Target, YcgL domain-containing protein from Burkholderiales: MRLDIYRRAESDGKFSYLAVPEARNIPEEATNTDWEVEARAFEIDDNADQLPDYEIDNLTGQLAEKGYAMTALH
Starting nanobody, the first reference: EVQLQASGGGFVQPGGSLRLSCAASGATFEIILMGWFRQAPGKEREFVSAIFYGESNSHYYADSVKGRFTISRDNSKNTVYLQMNSLRAEDTATYYCAWLLSDPSNNLYLYWGQGTQVTVSS

Predicted complex (target, then binder):
């Protein structure tokens, strides 16, 4: 499966990332207009459940529940 | 308009099995993935399993159900299944199916079925 990855700067100097299925629009609930393209058509392994380079966990659960996945922020 | 019909719940003793199914009707958009979630009273809804649509049979499970639950699909019937084996009391919940679809303009839509109750008790 392929994903488009976006990046946004956070107020604490960190970044958060957002992943959506390739070529799909960011859902309205996540469009706060700050997202920049980080990668397009990023290929994931068939059984991958996280994107560690983007600090995204429970990848498939997030996609299935809301149509996008975001960085787990602490 | 997509309508999801989840079924197959029931009452079962610990160690028992159930098979849930979720059929979609009216789907004209591209199916991206199909998933199962569950919610017990007083708890947040949690992810159980999901399977991607297409030629790949990619599928995922929450750690709490790995080795006991099996997700599968029949694309000719627009139906996803969840085979639940070795059921435990903590599996007691309302089970929901959800389907993620894409319209021709690349907008994502999430559809939820009505829940089906699974009760595991002696």
């Amino acid at each position: 499966m392929r994903l488009d990855i976006y990046r946004r700067a956070e107020s604490d100097g960190k970044f958060s990332y957002l992943a959506v299925p390739e070529a799909r629009n960011i859902p309205e609930e996540a469009t706060n207009t700050d997202w920049e393209v980080e990668a397009r058509a990023f290929e994931i392994d068939d059984n991958a459940d996280q994107l560690p380079d983007y600090e995204i966990d429970n990848l498939t659960g997030q996609l299935a529940e809301k149509g996008y996945a975001m960085t787990a922020l602490h | 308009e997509v309508q999801l019909q989840a079924s197959g719940g029931g009452f079962v003793q610990p160690g028992g099995s159930l098979r849930l199914s979720c059929a979609a009707s009216g789907a004209t958009f591209e199916i991206i993935l199909m998933g199962w979630f569950r919610q017990a009273p007083g708890k947040e809804r949690e992810f159980v399993s999901a399977i991607f649509y297409g030629e790949s049979n990619s599928h995922y499970y929450a750690d709490s159900v790995k080795g006991r639950f099996t997700i599968s699909r029949d694309n000719s019937k627009n139906t996803v299944y969840l085979q639940m084996n070795s059921l435990r009391a903590e599996d007691t919940a309302t089970y929901y199916c959800a389907w993620l679809l894409s319209d021709p303009s690349n907008n994502l839509y999430l559809y939820w079925g009505q829940g089906t109750q699974v009760t595991v008790s002696s």
Both the structures and the outcomes described here are computed, not measured in the laboratory; residues are numbered sequentially along each chain shown.

The first design carries L100->M + S102->F, both in CDR3. Predicted affinity decreases sharply, and the reference stands. In the reference, L100 packs against target G67, while S102 hydrogen-bonds to target R24 and lies against it. With both substitutions, the prediction no longer settles on a dependable placement, so the new contacts cannot be read. The bulk of phenylalanine at 102 may be hard to accommodate, but the two changes are not separated.

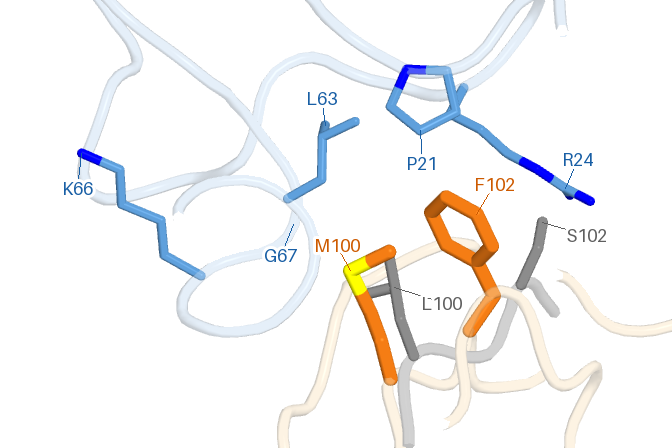
Close-up of L100->M + S102->F, with the old side chains gray, the new ones orange and target residues P21, R24, L63, K66 and G67 blue. Each close-up shows one of several predicted models, with close polar atoms joined by dashes; the text counts only contacts that most of the models share.

The next design makes one substitution in CDR2, E55->N. Predicted affinity is essentially unchanged, so the reference is kept. Neither the glutamate nor the asparagine holds a steady contact with the target. Removing a negative charge here probably matters little because the side chain has no lasting partner.

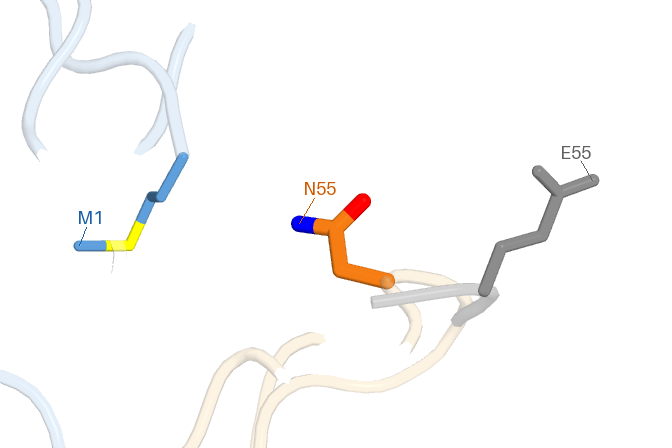
Close-up of E55->N, with target residue M1.

Three substitutions follow together: I32->V + L33->F in CDR1 and L110->H in CDR3. Predicted affinity decreases, and the reference is retained. V32 still packs on target P21, and F33 keeps L63 and A64 while adding T60. H110 gives up packing on target E65 for K66, with side-chain hydrogen bonds to the backbone of K66 and G67. These contacts do not account for the decline. One possible contributor is repulsion between binder D63 and target D49, two like charges now close together.

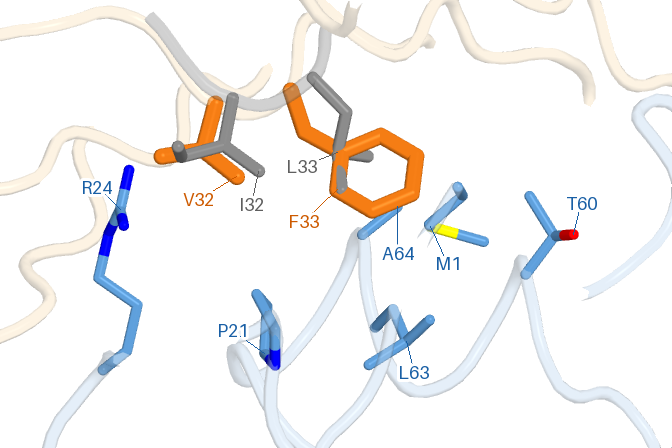
Close-up of I32->V + L33->F, with target residues M1, P21, R24, T60, L63 and A64.

In CDR3, L110->T is tested alone. Predicted affinity increases, and this design becomes the reference. L110 only packs on target E65. T110 keeps that packing and adds side-chain hydrogen bonds to the backbone of A64 and E65, while binder F37 also reaches G61. A small polar side chain probably suits this spot because it can satisfy exposed backbone groups that leucine cannot. As the only change, L110->T can be credited with the gain.

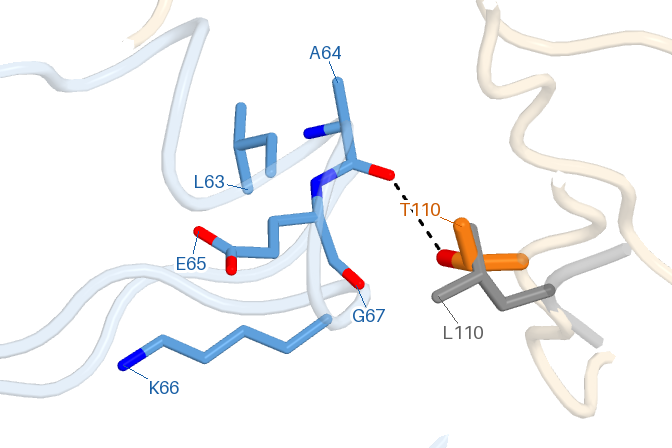
Close-up of L110->T, with target residues L63, A64, E65, K66 and G67.

E55->N returns, now on the reference containing T110. Predicted affinity again stays level, and E55 is kept. As before, neither side chain at this CDR2 position makes a steady contact with the target, which probably explains the indifference to charge.

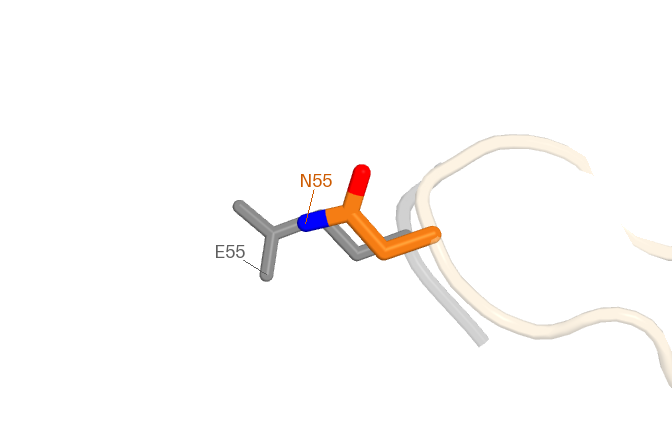
Close-up of E55->N, where no target residue is close enough to be drawn.

Two CDR2 positions change in the following design, E55->N + S58->A. There is no meaningful shift in predicted affinity, and neither substitution is carried forward. N55 remains without a steady partner. S58 hydrogen-bonds to target D46 and packs on it; A58 loses the hydrogen bond but keeps the packing, and binder Y60 gains contact with D49. The lost polar contact may be offset by what remains around it.

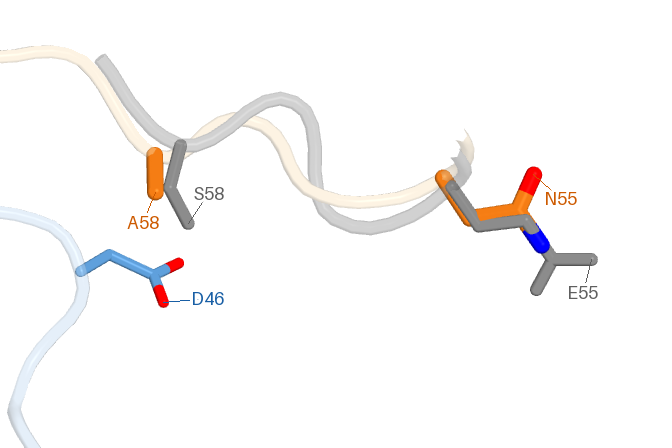
Close-up of E55->N + S58->A, with target residue D46.

N107->H + L108->N alters two neighboring CDR3 residues. Predicted affinity decreases sharply, leaving the reference in place. N107 hydrogen-bonds to target N25, whereas H107 has only marginal contact with it. L108 packs on target P21, R24 and G67; N108 keeps R24 and hydrogen-bonds to the backbone of G67, but loses P21. Replacing a greasy side chain with a polar one probably weakens this nonpolar contact, although the share owed to each substitution is unknown.

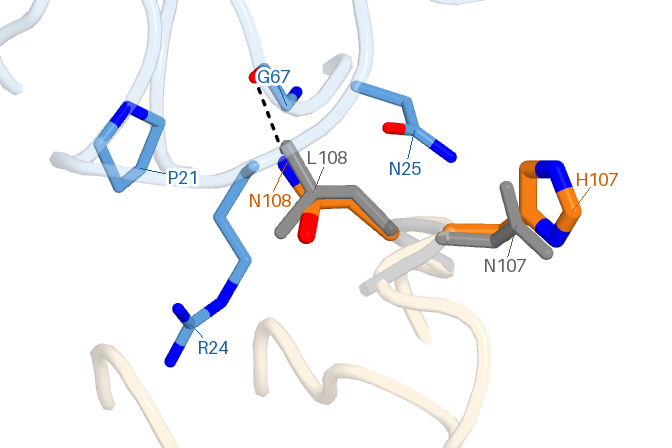
Close-up of N107->H + L108->N, with target residues P21, R24, N25 and G67.

F52->W in CDR2 is paired with S102->A in CDR3. Predicted affinity is about the same, and the reference does not change. W52 keeps F52's packing on target M1 and extends to L63. A102 still lies against R24 but cannot hydrogen-bond to it through its side chain; binder N106 now makes a hydrogen bond to R24 instead. Elsewhere, F37 loses G61 and T110 loses its bond to the A64 backbone. Gains and losses may cancel, so neither substitution can be judged alone.

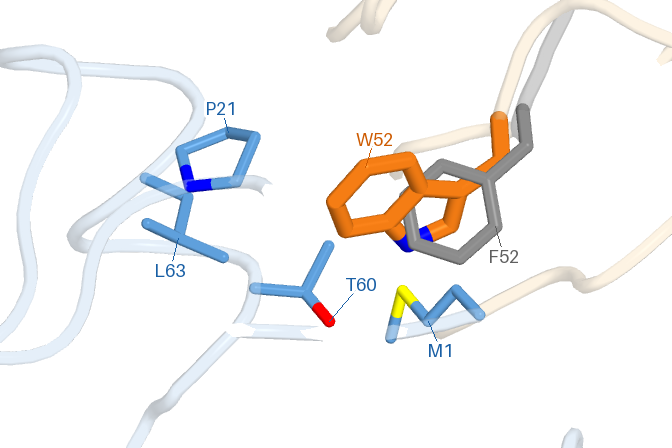
Close-up of F52->W, with target residues M1, P21, T60 and L63.

A single CDR3 substitution, N106->G, comes next. Predicted affinity holds steady, and N106 remains in the reference. Glycine gives up the asparagine's packing on target R24 but preserves the backbone-to-backbone hydrogen bond with N25. That bond does not depend on the side chain, which probably explains why its removal is tolerated.

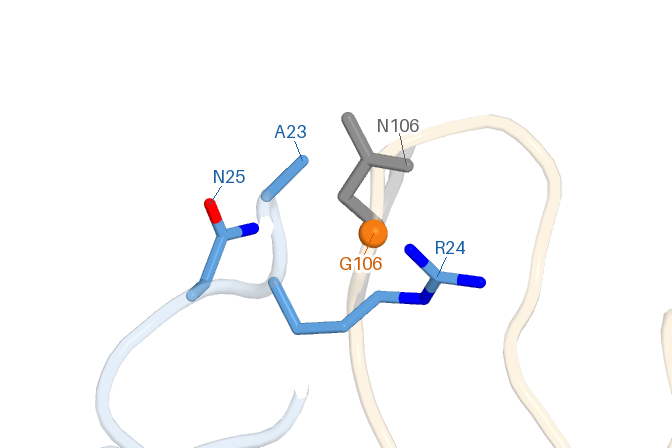
Close-up of N106->G, with target residues A23, R24 and N25.

E30->Y in CDR1 is combined with L100->Y in CDR3. Predicted affinity decreases by a large margin, and the reference survives. E30 forms a salt bridge with target R24, and L100 packs on G67. The altered design has no reliable predicted placement, so its contacts are unknown. Tyrosine lacks the negative charge that pairs with R24, a likely handicap at position 30, but the effect of L100->Y is not separated from it.

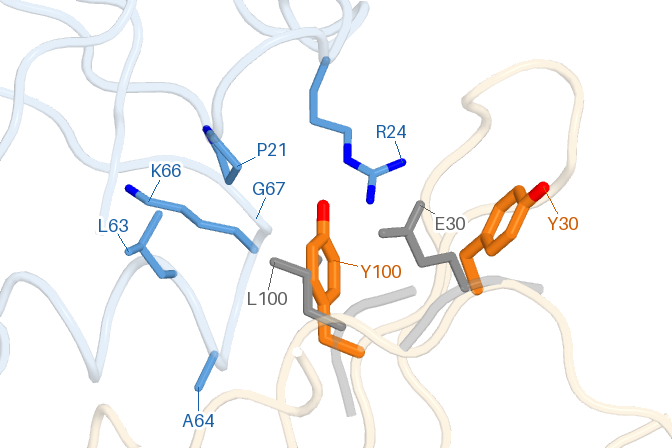
Close-up of E30->Y + L100->Y, with target residues P21, R24, L63, A64, K66 and G67.

Another CDR3 pair is N107->F + L108->N. Predicted affinity decreases, and neither substitution is kept. F107 packs on target N25 but cannot replace the asparagine's side-chain hydrogen bond. N108 again retains R24 and bonds to the backbone of G67 while losing P21. Both positions exchange a matched chemistry for a less suitable one, which probably costs more than the new contacts return.

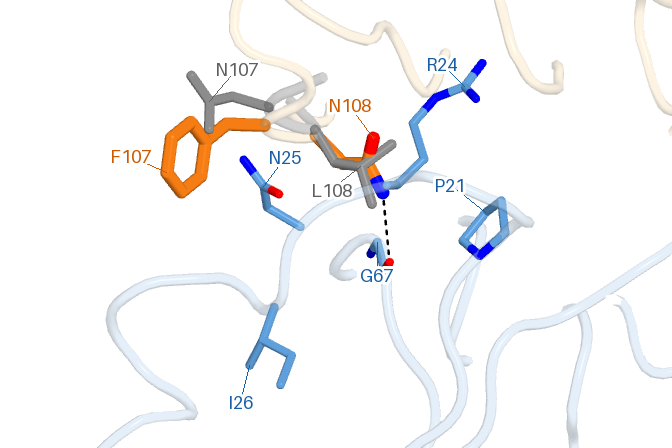
Close-up of N107->F + L108->N, with target residues P21, R24, N25, I26 and G67.

F52->W + S58->A brings together two CDR2 substitutions. Predicted affinity increases, and both enter the reference. W52 packs on target L63 as well as M1, while A58 keeps its packing on D46 without the serine's hydrogen bond. The larger aromatic surface of tryptophan may help cover this nonpolar patch. Still, each substitution has appeared only alongside others, so the gain belongs to the pair.

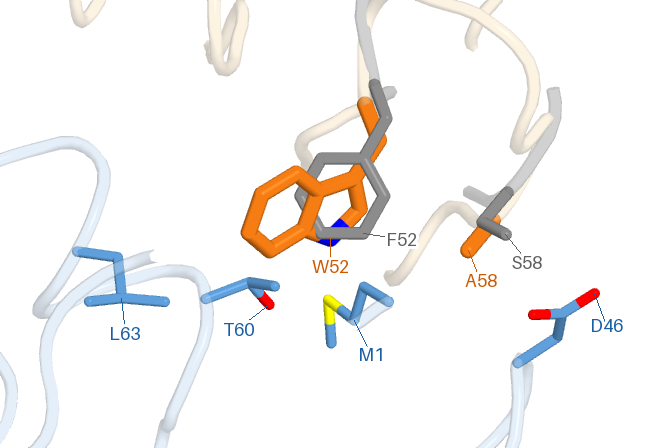
Close-up of F52->W + S58->A, with target residues M1, D46, T60 and L63.

H59->R in CDR2 is joined by L108->Y in CDR3. Predicted affinity decreases sharply, and the reference is unchanged. H59 has only slight contact with target D46, and R59 has no steady contact at all. Y108 keeps P21, R24 and G67, adds P27, and hydrogen-bonds to the backbone of P21. Yet I32 loses P21, and T110 loses its bond to the A64 backbone. The larger tyrosine may disturb its surroundings despite its own added contacts.

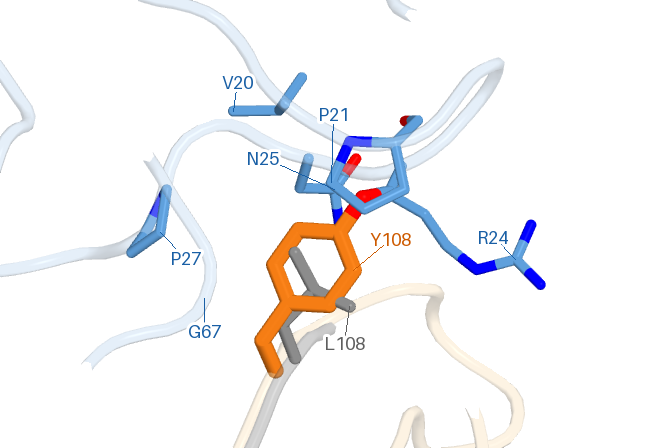
Close-up of L108->Y, with target residues V20, P21, R24, N25, P27 and G67.

The next design combines W52->I in CDR2 with A98->L + T110->Y in CDR3. Predicted affinity falls steeply, and none of the three is adopted. In the reference, W52 packs on target M1 and L63, A98 makes slight contact with A64, and T110 bonds to the backbone of A64 and E65. No trustworthy placement is predicted after the changes. Added bulk at 98 and 110 may crowd the interface, but the separate effects remain unresolved.

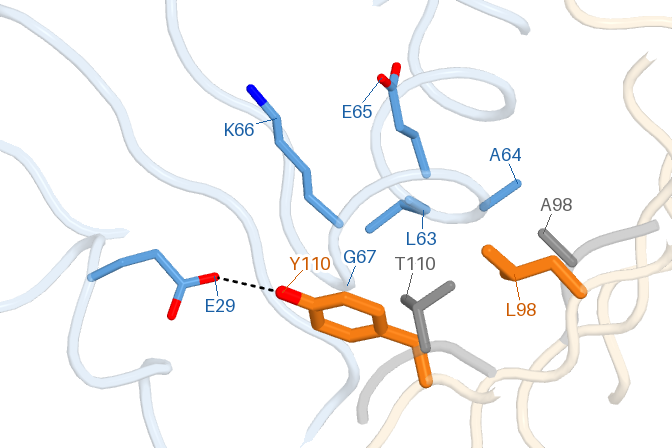
Close-up of A98->L + T110->Y, with target residues E29, L63, A64, E65, K66 and G67.

E55->N is tried once more, this time beside W52 and A58. Predicted affinity does not move appreciably, and the reference keeps E55. Neither residue makes a steady target contact in this setting either, so the lost charge probably has little to act on.

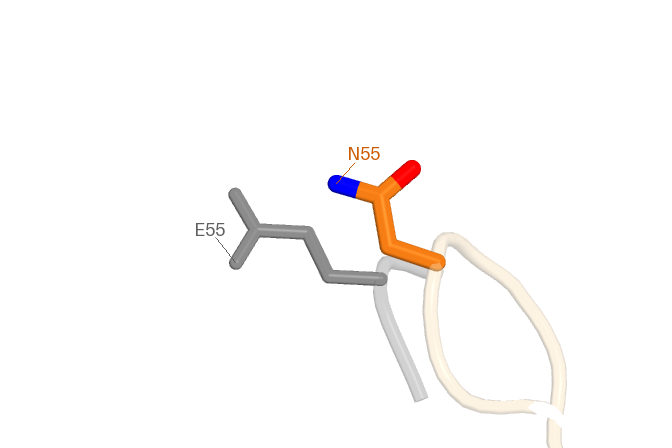
Close-up of E55->N, where no target residue is close enough to be drawn.

W52->I in CDR2 is now joined by L108->I + T110->K in CDR3. Predicted affinity decreases, and the reference stays. I52 retains target M1 but loses L63. I108 preserves the leucine's contacts with P21, R24 and G67. K110 forms a salt bridge with E29 and packs on K66, but gives up the threonine's bonds to the A64 and E65 backbone. Isoleucine's smaller surface at 52 may contribute to the decline, though the three effects cannot be divided.

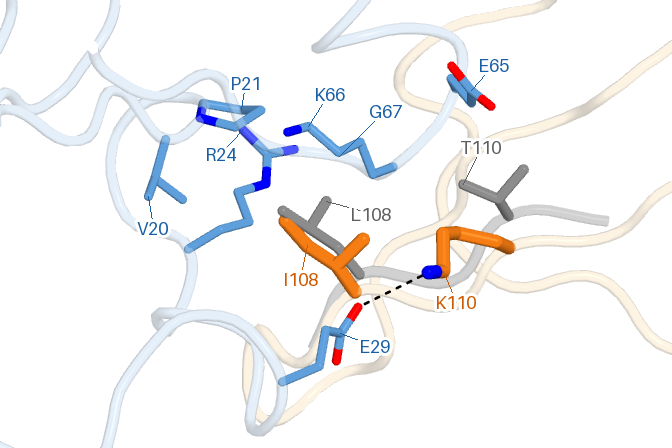
Close-up of L108->I + T110->K, with target residues V20, P21, R24, E29, E65, K66 and G67.

L33->Y in CDR1, S56->D in CDR2 and S102->D in CDR3 are introduced together. Predicted affinity decreases greatly, and all three are left out of the reference. L33 packs on target T60, L63 and A64; S56 has slight contact with D46; S102 hydrogen-bonds to R24. The new design yields no dependable placement. A negative charge at 56, near D46, may be unfavorable, but the result does not isolate it.

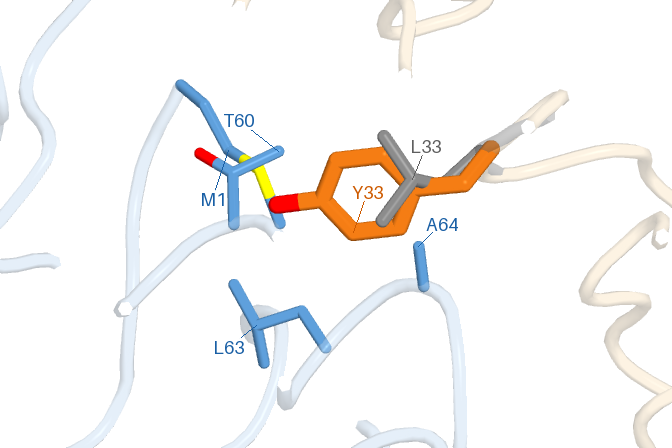
Close-up of L33->Y, with target residues M1, T60, L63 and A64.

G54->D in CDR2 is paired with N106->G in CDR3. Predicted affinity remains about level, and the reference is preserved. D54 makes only marginal contact with target M1, where the glycine had no steady contact. G106 loses packing on R24 but again keeps the backbone-to-backbone bond with N25. Little of the interface changes, which probably accounts for the result.

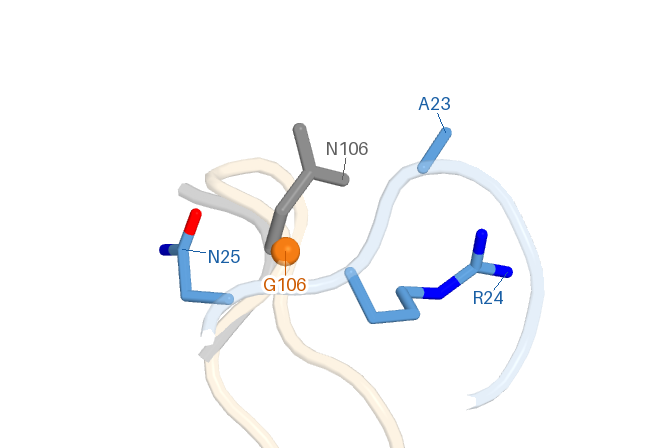
Close-up of N106->G, with target residues A23, R24 and N25.

L33->I in CDR1, S56->P in CDR2 and N106->G in CDR3 form the next combination. Predicted affinity increases, and all three are carried forward. I33 keeps the leucine's packing on target T60, L63 and A64. P56 has no steady contact, while G106 retains its backbone bond to N25. Nearby, W52 gains a hydrogen bond to T60 and E55 packs on M1, though E55 also sits close to like-charged D46. The new W52 bond may help, but the gain cannot be assigned to any one substitution.

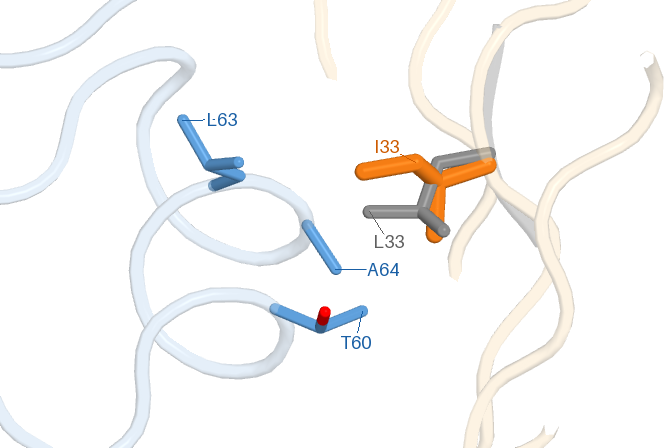
Close-up of L33->I, with target residues T60, L63 and A64.

This last design is the overall best, with a large increase in predicted affinity over the start. It carries L33->I, F52->W, S56->P, S58->A, N106->G and L110->T.
Final design: EVQLQASGGGFVQPGGSLRLSCAASGATFEIIIMGWFRQAPGKEREFVSAIWYGEPNAHYYADSVKGRFTISRDNSKNTVYLQMNSLRAEDTATYYCAWLLSDPSGNLYTYWGQGTQVTVSS

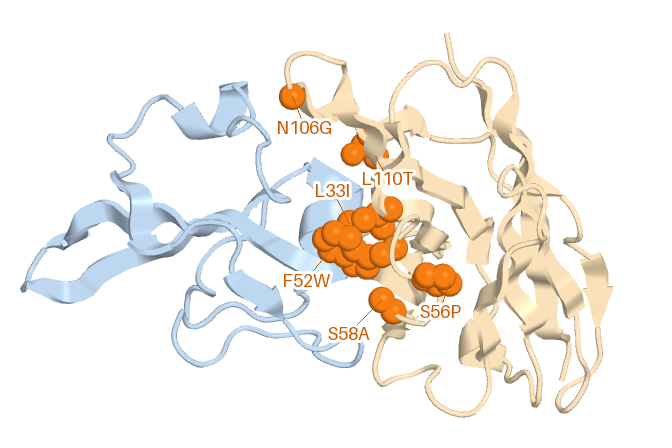
The whole final complex, with the target pale blue, the binder pale orange and the side chains that differ from the start shown as orange spheres.

The predictions favor a binder that covers the target's nonpolar patches and matches its polar edges. Position 33 calls for a compact aliphatic side chain against T60, L63 and A64; isoleucine appears in a favorable combination, phenylalanine and tyrosine in unfavorable ones. At 52, a broad aromatic is favored over M1 and L63, while both combinations containing isoleucine fare worse. Position 108 seems best left as leucine, facing P21, R24 and G67: asparagine, tyrosine and isoleucine all appear in weaker designs, though never alone.

The clearest lesson is at 110, where threonine by itself improves on leucine and bonds to the A64 and E65 backbone. Histidine, tyrosine and lysine there occur only in weaker combinations. Around R24, the prudent choice is to keep E30 for its charge and S102 for its small size; alanine at 102 is tolerated in one pairing, whereas phenylalanine and aspartate appear in designs that lose a reliable placement. N107 is worth keeping for its hydrogen bond to N25, with the caveat that both replacements came with L108->N.

Some positions are forgiving. At 106, glycine is tolerated because the backbone can still bond to N25, and at 55 the change to asparagine alone makes no appreciable difference in the settings tried. Alanine at 58 is also compatible with a strong prediction. What to avoid is extra bulk in CDR3, polar replacement of L108, and new negative charge near D46, the last being a caution rather than an isolated result.